# Side-chain changes in an antibody against a cytochrome c domain-containing protein

The target is a cytochrome c domain-containing protein from Gammaproteobacteria: MVSRLVIFYAVFISLITFNAHADSHHPQEFLQSISGTKNEGEQVYAHFCVNCHATKPLIPVGAPRIGDEEDWKIRLKQGMDVLFKHTDEGLNAMPPRGGCFECTDKQLILAIKFMLPHATQEKPTK

The starting antibody Fv, numbered sequentially along each chain: VH: QVQLVQSGAEVKKPGASVKVSCKAFGYNFTKYYIHWVRQAPGQGLEWVGWIDPNDADTNYAQKFQGRVTMTRDTSISTAYMELSRLRSDDTAVYYCARFGTLLTPFAIWGQGTMVTVSS VL: DIQMTQSPSSVSASVGDRVTIACRASESIIDSLNWYQQRPGKAPQLLIYAASNLQSGVPSRFSGSGSGTDFTLTINSLQPEDFATYYCQQVFRRPYTFGGGTKLEIK

Folding the sequences together gives this model.
Amino acid sequence: MVSRLVIFYAVFISLITFNAHADSHHPQEFLQSISGTKNEGEQVYAHFCVNCHATKPLIPVGAPRIGDEEDWKIRLKQGMDVLFKHTDEGLNAMPPRGGCFECTDKQLILAIKFMLPHATQEKPTK
Amino acid sequence: QVQLVQSGAEVKKPGASVKVSCKAFGYNFTKYYIHWVRQAPGQGLEWVGWIDPNDADTNYAQKFQGRVTMTRDTSISTAYMELSRLRSDDTAVYYCARFGTLLTPFAIWGQGTMVTVSS
Amino acid sequence: DIQMTQSPSSVSASVGDRVTIACRASESIIDSLNWYQQRPGKAPQLLIYAASNLQSGVPSRFSGSGSGTDFTLTINSLQPEDFATYYCQQVFRRPYTFGGGTKLEIK
Repeated sequence: MVSRLVIFYAVFISLITFNAHADSHHPQEFLQSISGTKNEGEQVYAHFCVNCHATKPLIPVGAPRIGDEEDWKIRLKQGMDVLFKHTDEGLNAMPPRGGCFECTDKQLILAIKFMLPHATQEKPTK
Repeated sequence: QVQLVQSGAEVKKPGASVKVSCKAFGYNFTKYYIHWVRQAPGQGLEWVGWIDPNDADTNYAQKFQGRVTMTRDTSISTAYMELSRLRSDDTAVYYCARFGTLLTPFAIWGQGTMVTVSS
Repeated sequence: DIQMTQSPSSVSASVGDRVTIACRASESIIDSLNWYQQRPGKAPQLLIYAASNLQSGVPSRFSGSGSGTDFTLTINSLQPEDFATYYCQQVFRRPYTFGGGTKLEIK
């Protein structure tokens, strides 16, 4: 009885710790590894946002599609504070923080900016 | 090259209106917002508002709500700012600028228009 | 409205000096801060956007840092053309407010 209970408890703890290490290692290590890179927003988008926000989304919930002027037009006029608030708290089918609870606020802003249409972006002409 | 060219200096009496123009060159005028910013002599910069040239939608700072009207004429790539019921503290240089509020706001600025309001 | 407080209001420095200018927001603006240079009689020119990104064509002696409420513009090895007034601006929430400015003067 006791030895079987101890073996079961040790195996269960080992499985929990292994799963926790794997989950913790993967998302936090990834986000640290991209911090400060030129394409940080793109990488956050690709890892956490793409299934709903792609041009042809895997999860077709009517989310604003990357680069689409009409999808983003009304949202852009609301301002960055409203865009960020909706991302942080969630909106309709979008979960809070797009499901990236490990992301910093800056990483979420960079991902939002990556999804915006180029027409709202001012770039110097070459 | 990309540039914004503004109308010339104006002298107005209190109670009058002024309409400043801002003509865009070298880019697709309807694709970028035009912001208006003013600077009283010896003072800092103050955001007035923006216009979306594509659909003429506008947003004004609350301080100017009811006195400012921003318009555009897409056929000549020109934005306008009209300020009514002028008072002496409206004396300033008025700038138009193409800069975003979200991404990489690039300050393509007009040269400025001095508006002097004197009794 | 988000209040932007710049300090100092003026600074005297010599060519070759390192200068820092502070900008504080009354609430978090995350990274939505721009820095501008304005020479007398000229329109402002963008130096830094999104707190730390150097605008194309701006010399590398300019840098920006900070997030949340506290931001810094640094000019390393001050040059004669750098004597101007500097402004921060938040673009997080309308109205898009500016700091009061910092006048950088030649000593």

Every structure and binding effect described here comes from a prediction model, not from an experiment.

## VH Y32→K

Does VH Y32→K outperform the starting design, our incumbent?

Prediction: No, it underperforms badly. The tyrosine only grazes target E122, yet with lysine the antibody cannot be placed reliably. That light contact does not explain so large a loss.

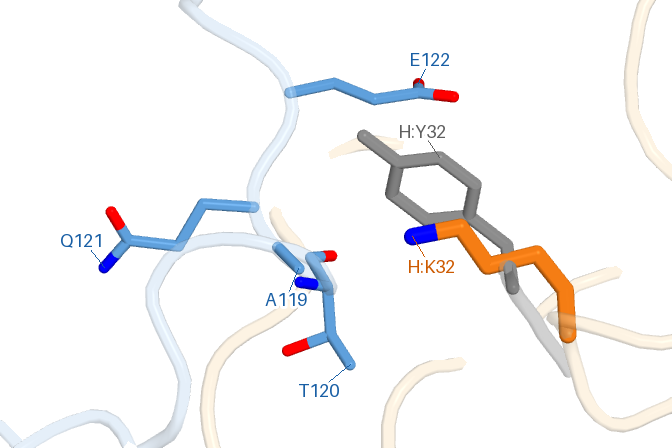
VH Y32→K near target T120 and E122, with the old side chain gray, the new one orange and target residues blue. Throughout, dashed lines are the polar contacts of just the one model drawn; the text goes by what most predictions agree on, which may be fewer bonds.

## VH D57→W

Is the antibody a worse binder after VH D57→W?

Prediction: Yes, far worse. The aspartate lies against target K77 and forms a salt bridge with it. Tryptophan yields no dependable complex, plausibly because it removes that charge pairing and adds bulk.

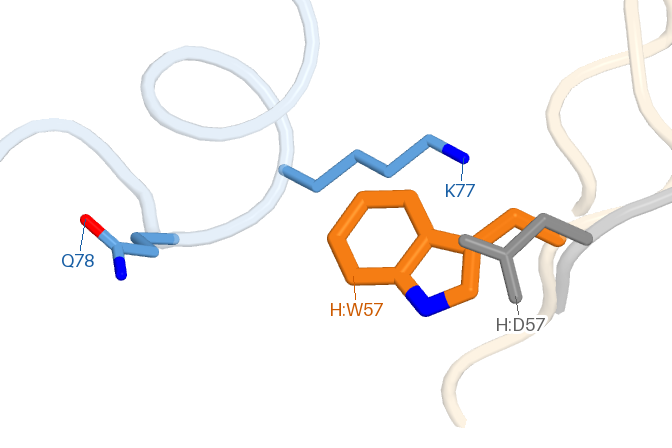
VH D57→W beside target K77 and Q78.

## VH D52→T

How does VH D52→T affect recognition of the target?

Prediction: Recognition looks essentially the same, so the incumbent stays. Threonine gives up a salt bridge to target K77 and merely brushes it, while VH D55 loses its bridge to target K73. Neighbouring aspartates may compensate.

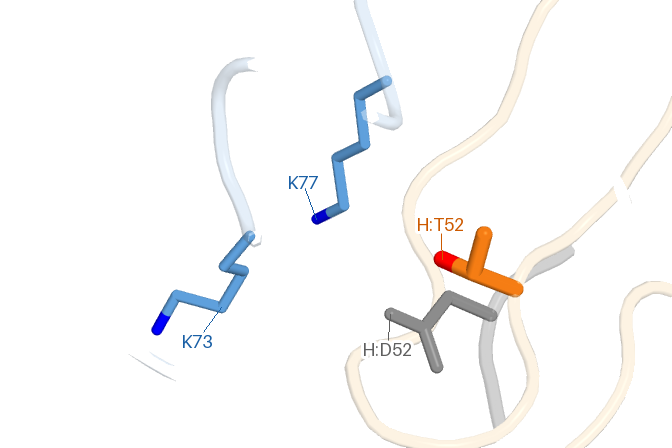
VH D52→T beside target K73 and K77.

## VH L102→Q

Would VH L102→Q be worth keeping?

Prediction: Not especially; binding barely changes. Leucine rests on target M80, whereas glutamine settles against target L76 and L116, perhaps an even trade. Leucine stays.

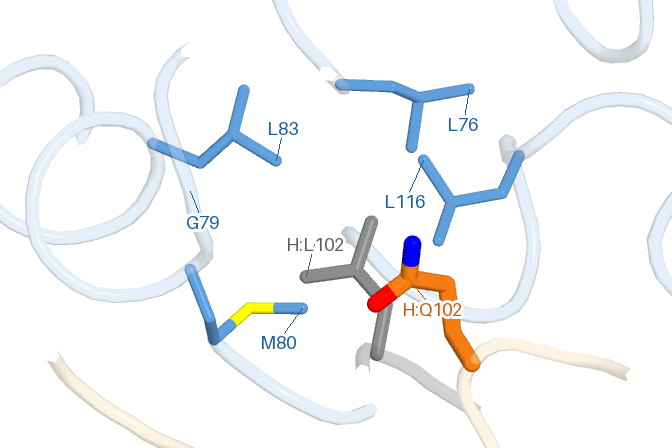
VH L102→Q among target L76, M80 and L116.

## VH F106→Y

True or false: the VH F106→Y design binds less tightly than the incumbent?

Prediction: False; binding is roughly equal. Phenylalanine touches target E122 and tyrosine makes no lasting contact, which suggests that this contact is dispensable. The change is not adopted.

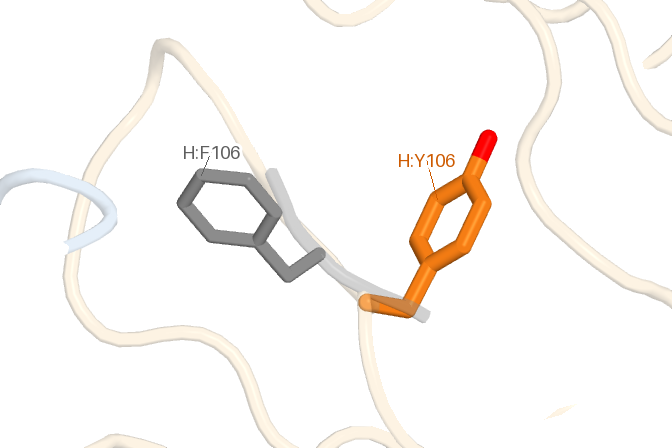
VH F106→Y, with the old binder laid onto the new pose and no target residue close enough to draw.

## VH R98→V / VH F106→K / VL I30→L

Does VH R98→V / VH F106→K / VL I30→L tend to improve or spoil binding?

Prediction: It tends to spoil it severely. In the incumbent, VH R98 has no stable target contact, VH F106 meets target E122, and VL I30 nestles among target F84, D105, K106 and I109. No convincing complex remains, and this design alone cannot apportion blame.

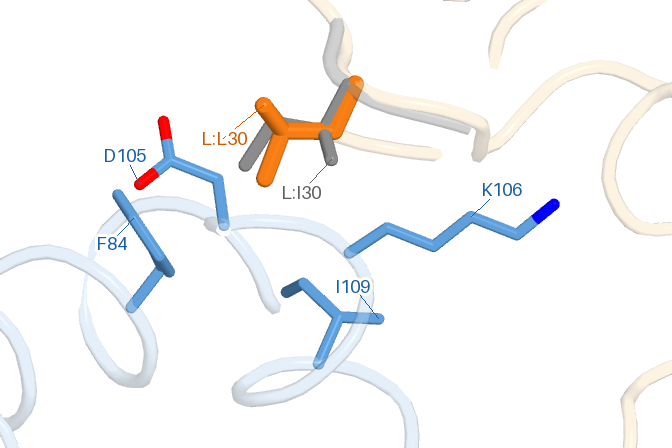
VL I30→L near target F84, D105, K106 and I109, laid onto the earlier design's pose.

## VH L102→M

Does VH L102→M outperform the incumbent?

Prediction: No, they perform alike, and leucine stays. Methionine leans on target K113 instead of M80. With glutamine also tolerated, this position seems able to switch partners at little cost.

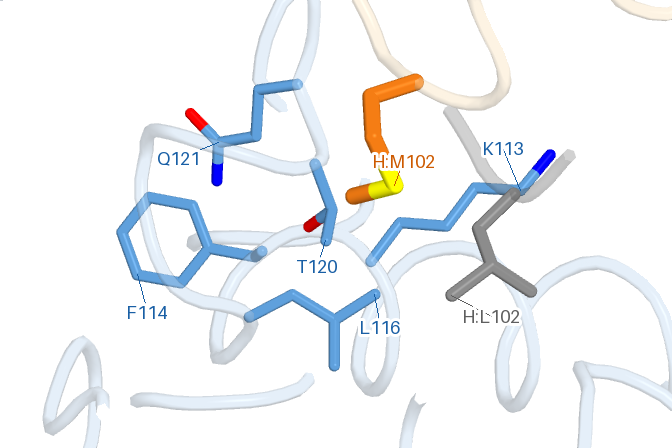
VH L102→M near target K113 and L116, with the old binder laid onto the new pose.

## VL I30→L

Is the antibody a worse binder after VL I30→L alone?

Prediction: Yes, much worse. Isoleucine's fit against target F84, D105, K106 and I109 gives way to an uncertain placement. Leucine is the same size but branches farther from the backbone, so shape probably matters. This change could by itself account for the earlier triple's loss.

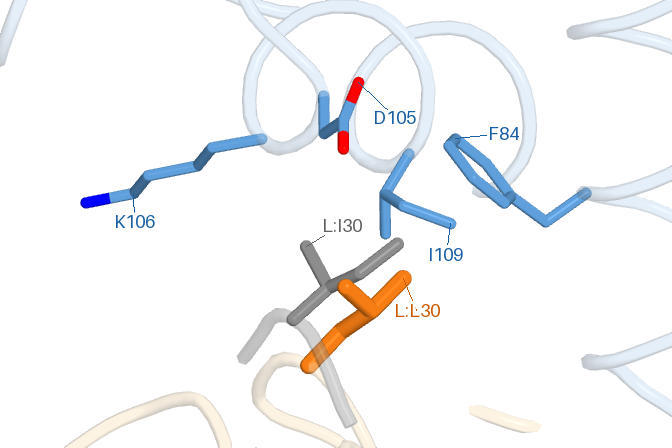
VL I30→L among target F84, D105, K106 and I109.

## VL I30→G

What does VL I30→G do to recognition?

Prediction: Recognition suffers greatly, and no trustworthy arrangement emerges. Glycine has no side chain to cover the hydrophobic target residues F84 and I109, and it may also loosen CDR-L1.

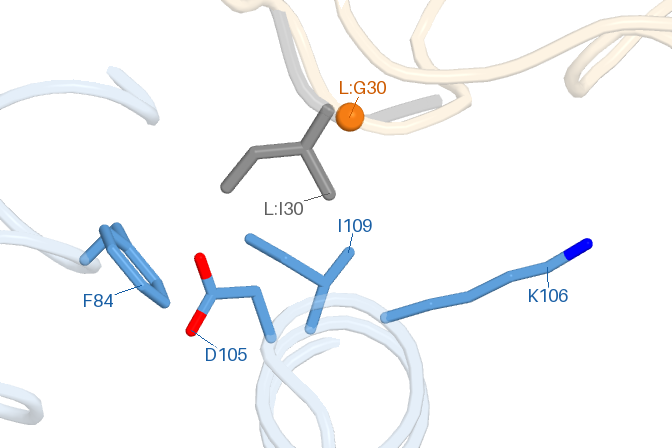
VL I30→G near target F84 and I109, laid onto the earlier design's pose.

## VL F92→Y

If VL F92→Y were adopted, would it be worth keeping?

Prediction: No, binding declines sharply. This CDR-L3 phenylalanine presses against target M80 and D81, with a backbone-to-backbone hydrogen bond to D81. Tyrosine leaves the complex unresolved, perhaps because its hydroxyl is crowded or buried without a partner.

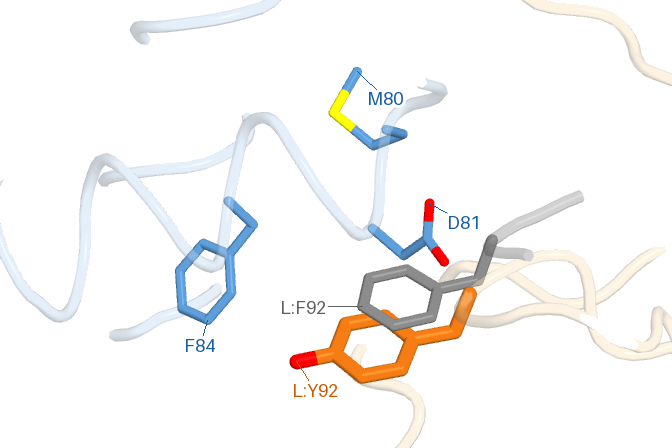
VL F92→Y beside target M80, D81 and F84.

## VH F106→W / VL I30→Y / VL V91→Y

True or false: VH F106→W / VL I30→Y / VL V91→Y weakens binding?

Prediction: True, it binds far less tightly. Side chains grow at the VH contact with target E122, in the niche around VL I30, and where VL V91 skims target M80. Crowding may be why no reliable complex appears, but no single change is isolated.

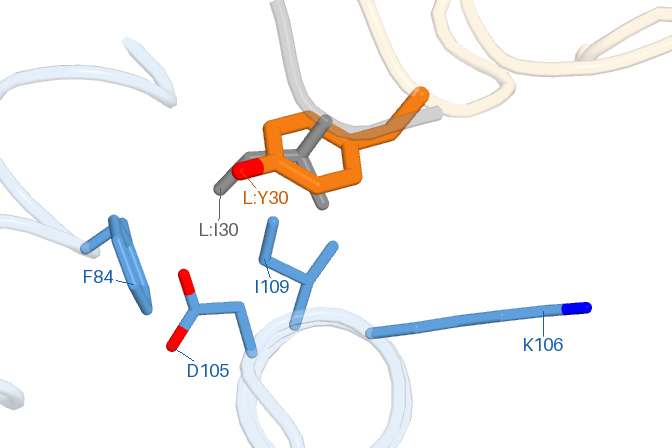
VL I30→Y among target F84, D105, K106 and I109.

## VL I30→W

Would you expect VL I30→W to improve or spoil binding?

Prediction: It spoils it badly. The large ring finds no credible fit where isoleucine meets target F84 and I109. Smaller, equal-sized and larger replacements all lose, which points to a need for isoleucine's particular shape.

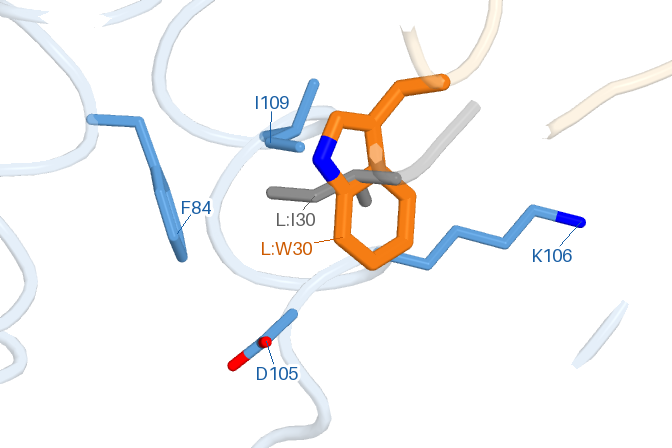
VL I30→W among target F84, D105, K106 and I109.

## VH F106→N

Does VH F106→N outperform the incumbent?

Prediction: No, it underperforms by a wide margin, with no settled placement. Losing the contact with target E122 hardly explains this, since tyrosine loses it harmlessly. An aromatic ring here may instead support CDR-H3.

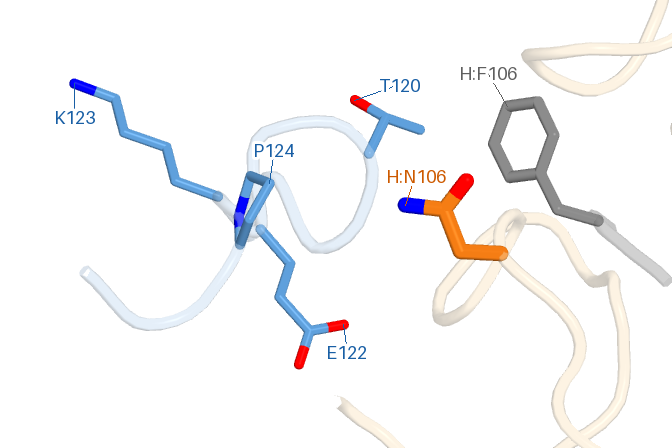
VH F106→N near target T120, E122, K123 and P124.

## VL R94→Y

Is the antibody a worse binder after VL R94→Y?

Prediction: No, it binds better and becomes the incumbent. Arginine hydrogen-bonds to the backbone of target K77 and Q78, whereas tyrosine lies against Q78 and G79, where glycine plausibly leaves room for a flat ring.

The antibody also shifts. VH L102 exchanges target M80 for P117, VH D55 loses its bridge to target K73, and VH D57 stops resting against target K77. The gain may therefore reflect more than the ring's own contacts.

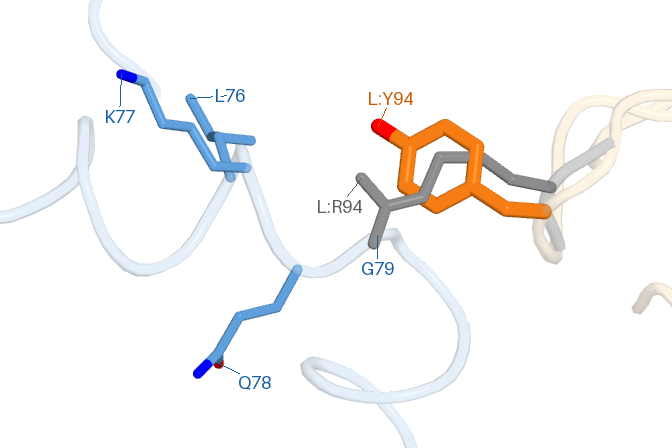
VL R94→Y beside target K77, Q78 and G79.

## VH Y32→E / VL D31→K / VL F92→L

How does recognition respond to VH Y32→E / VL D31→K / VL F92→L?

Prediction: It suffers heavily, leaving no well-defined complex. In the incumbent, VH Y32 hydrogen-bonds to the backbone of target Q121 and E122, VL D31 forms a salt bridge with target K113, and VL F92 contacts target M80, D81 and F84. The changes put like charges near target E122 and K113 and remove a well-seated ring; any of these could contribute.

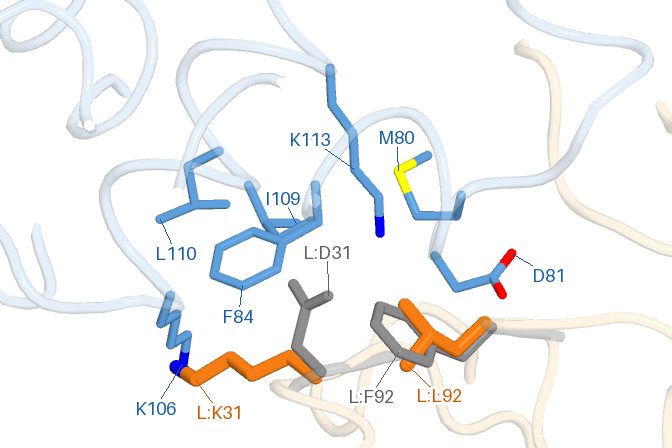
VL F92→L / VL D31→K near target M80, F84 and K113, laid onto the earlier design's pose.

## VH N54→D / VH G100→L / VH L103→F

Would VH N54→D / VH G100→L / VH L103→F be worth keeping?

Prediction: Yes, binding improves, and all three are kept. VH D54 turns a glancing contact with target K73 into a salt bridge. VH L100 just reaches target T120, where glycine makes no steady contact. VH F103 trades leucine's partners, target K113 and H118, for the largely hydrophobic patch of L76, G79, M80, L83 and L116.

VH D55 also regains its bridge to target K73 and VH D57 its close fit against target K77, while VH L102 leaves target P117. Both charge pairing and hydrophobic burial may help, but their shares cannot be separated.

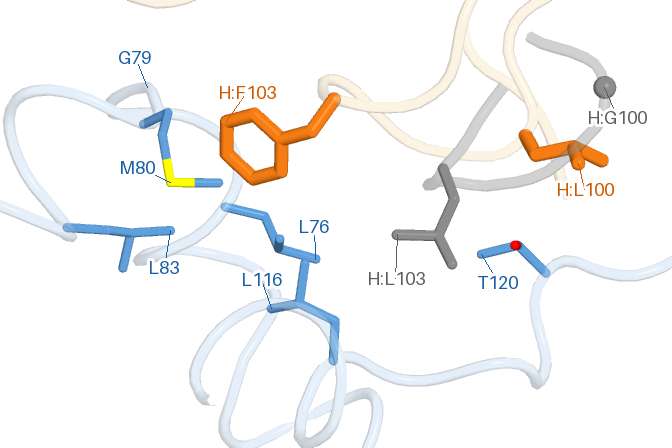
VH L103→F / VH G100→L near target L76, M80, L83, L116 and T120, with the old binder laid onto the new pose.

## What this target wants from a binder

The best design carries VH N54→D / VH G100→L / VH L103→F / VL R94→Y: VH: QVQLVQSGAEVKKPGASVKVSCKAFGYNFTKYYIHWVRQAPGQGLEWVGWIDPDDADTNYAQKFQGRVTMTRDTSISTAYMELSRLRSDDTAVYYCARFLTLFTPFAIWGQGTMVTVSS VL: DIQMTQSPSSVSASVGDRVTIACRASESIIDSLNWYQQRPGKAPQLLIYAASNLQSGVPSRFSGSGSGTDFTLTINSLQPEDFATYYCQQVFRYPYTFGGGTKLEIK

It is predicted to bind far better than the start, with moderate confidence in the modelled interface.

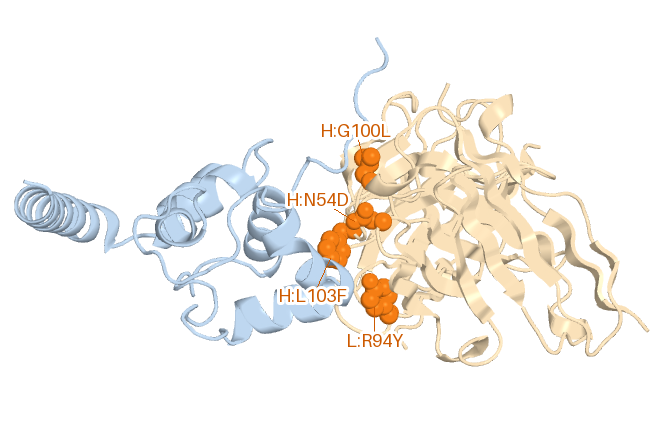
The final complex, with the target pale blue, the binder pale orange and side chains that differ from the start as orange spheres.

The predictions favor acidic side chains facing the target's lysines: VH D54, D55 and D57 around target K73 and K77, and VL D31 opposite target K113. VH D52 joins the acidic cluster but tolerates threonine. They also favor closely fitted hydrophobic and aromatic groups: VL I30 against target F84 and I109, VL F92 against target M80, VL Y94 over target G79 and, alongside its companion changes, VH F103 on the patch around target L76 and L83.

VH position 102 appears forgiving. The predictions argue against replacing VL I30, adding a hydroxyl to VL F92, putting tryptophan at VH D57 or lysine at VH Y32, and giving up the aromatic ring at VH F106.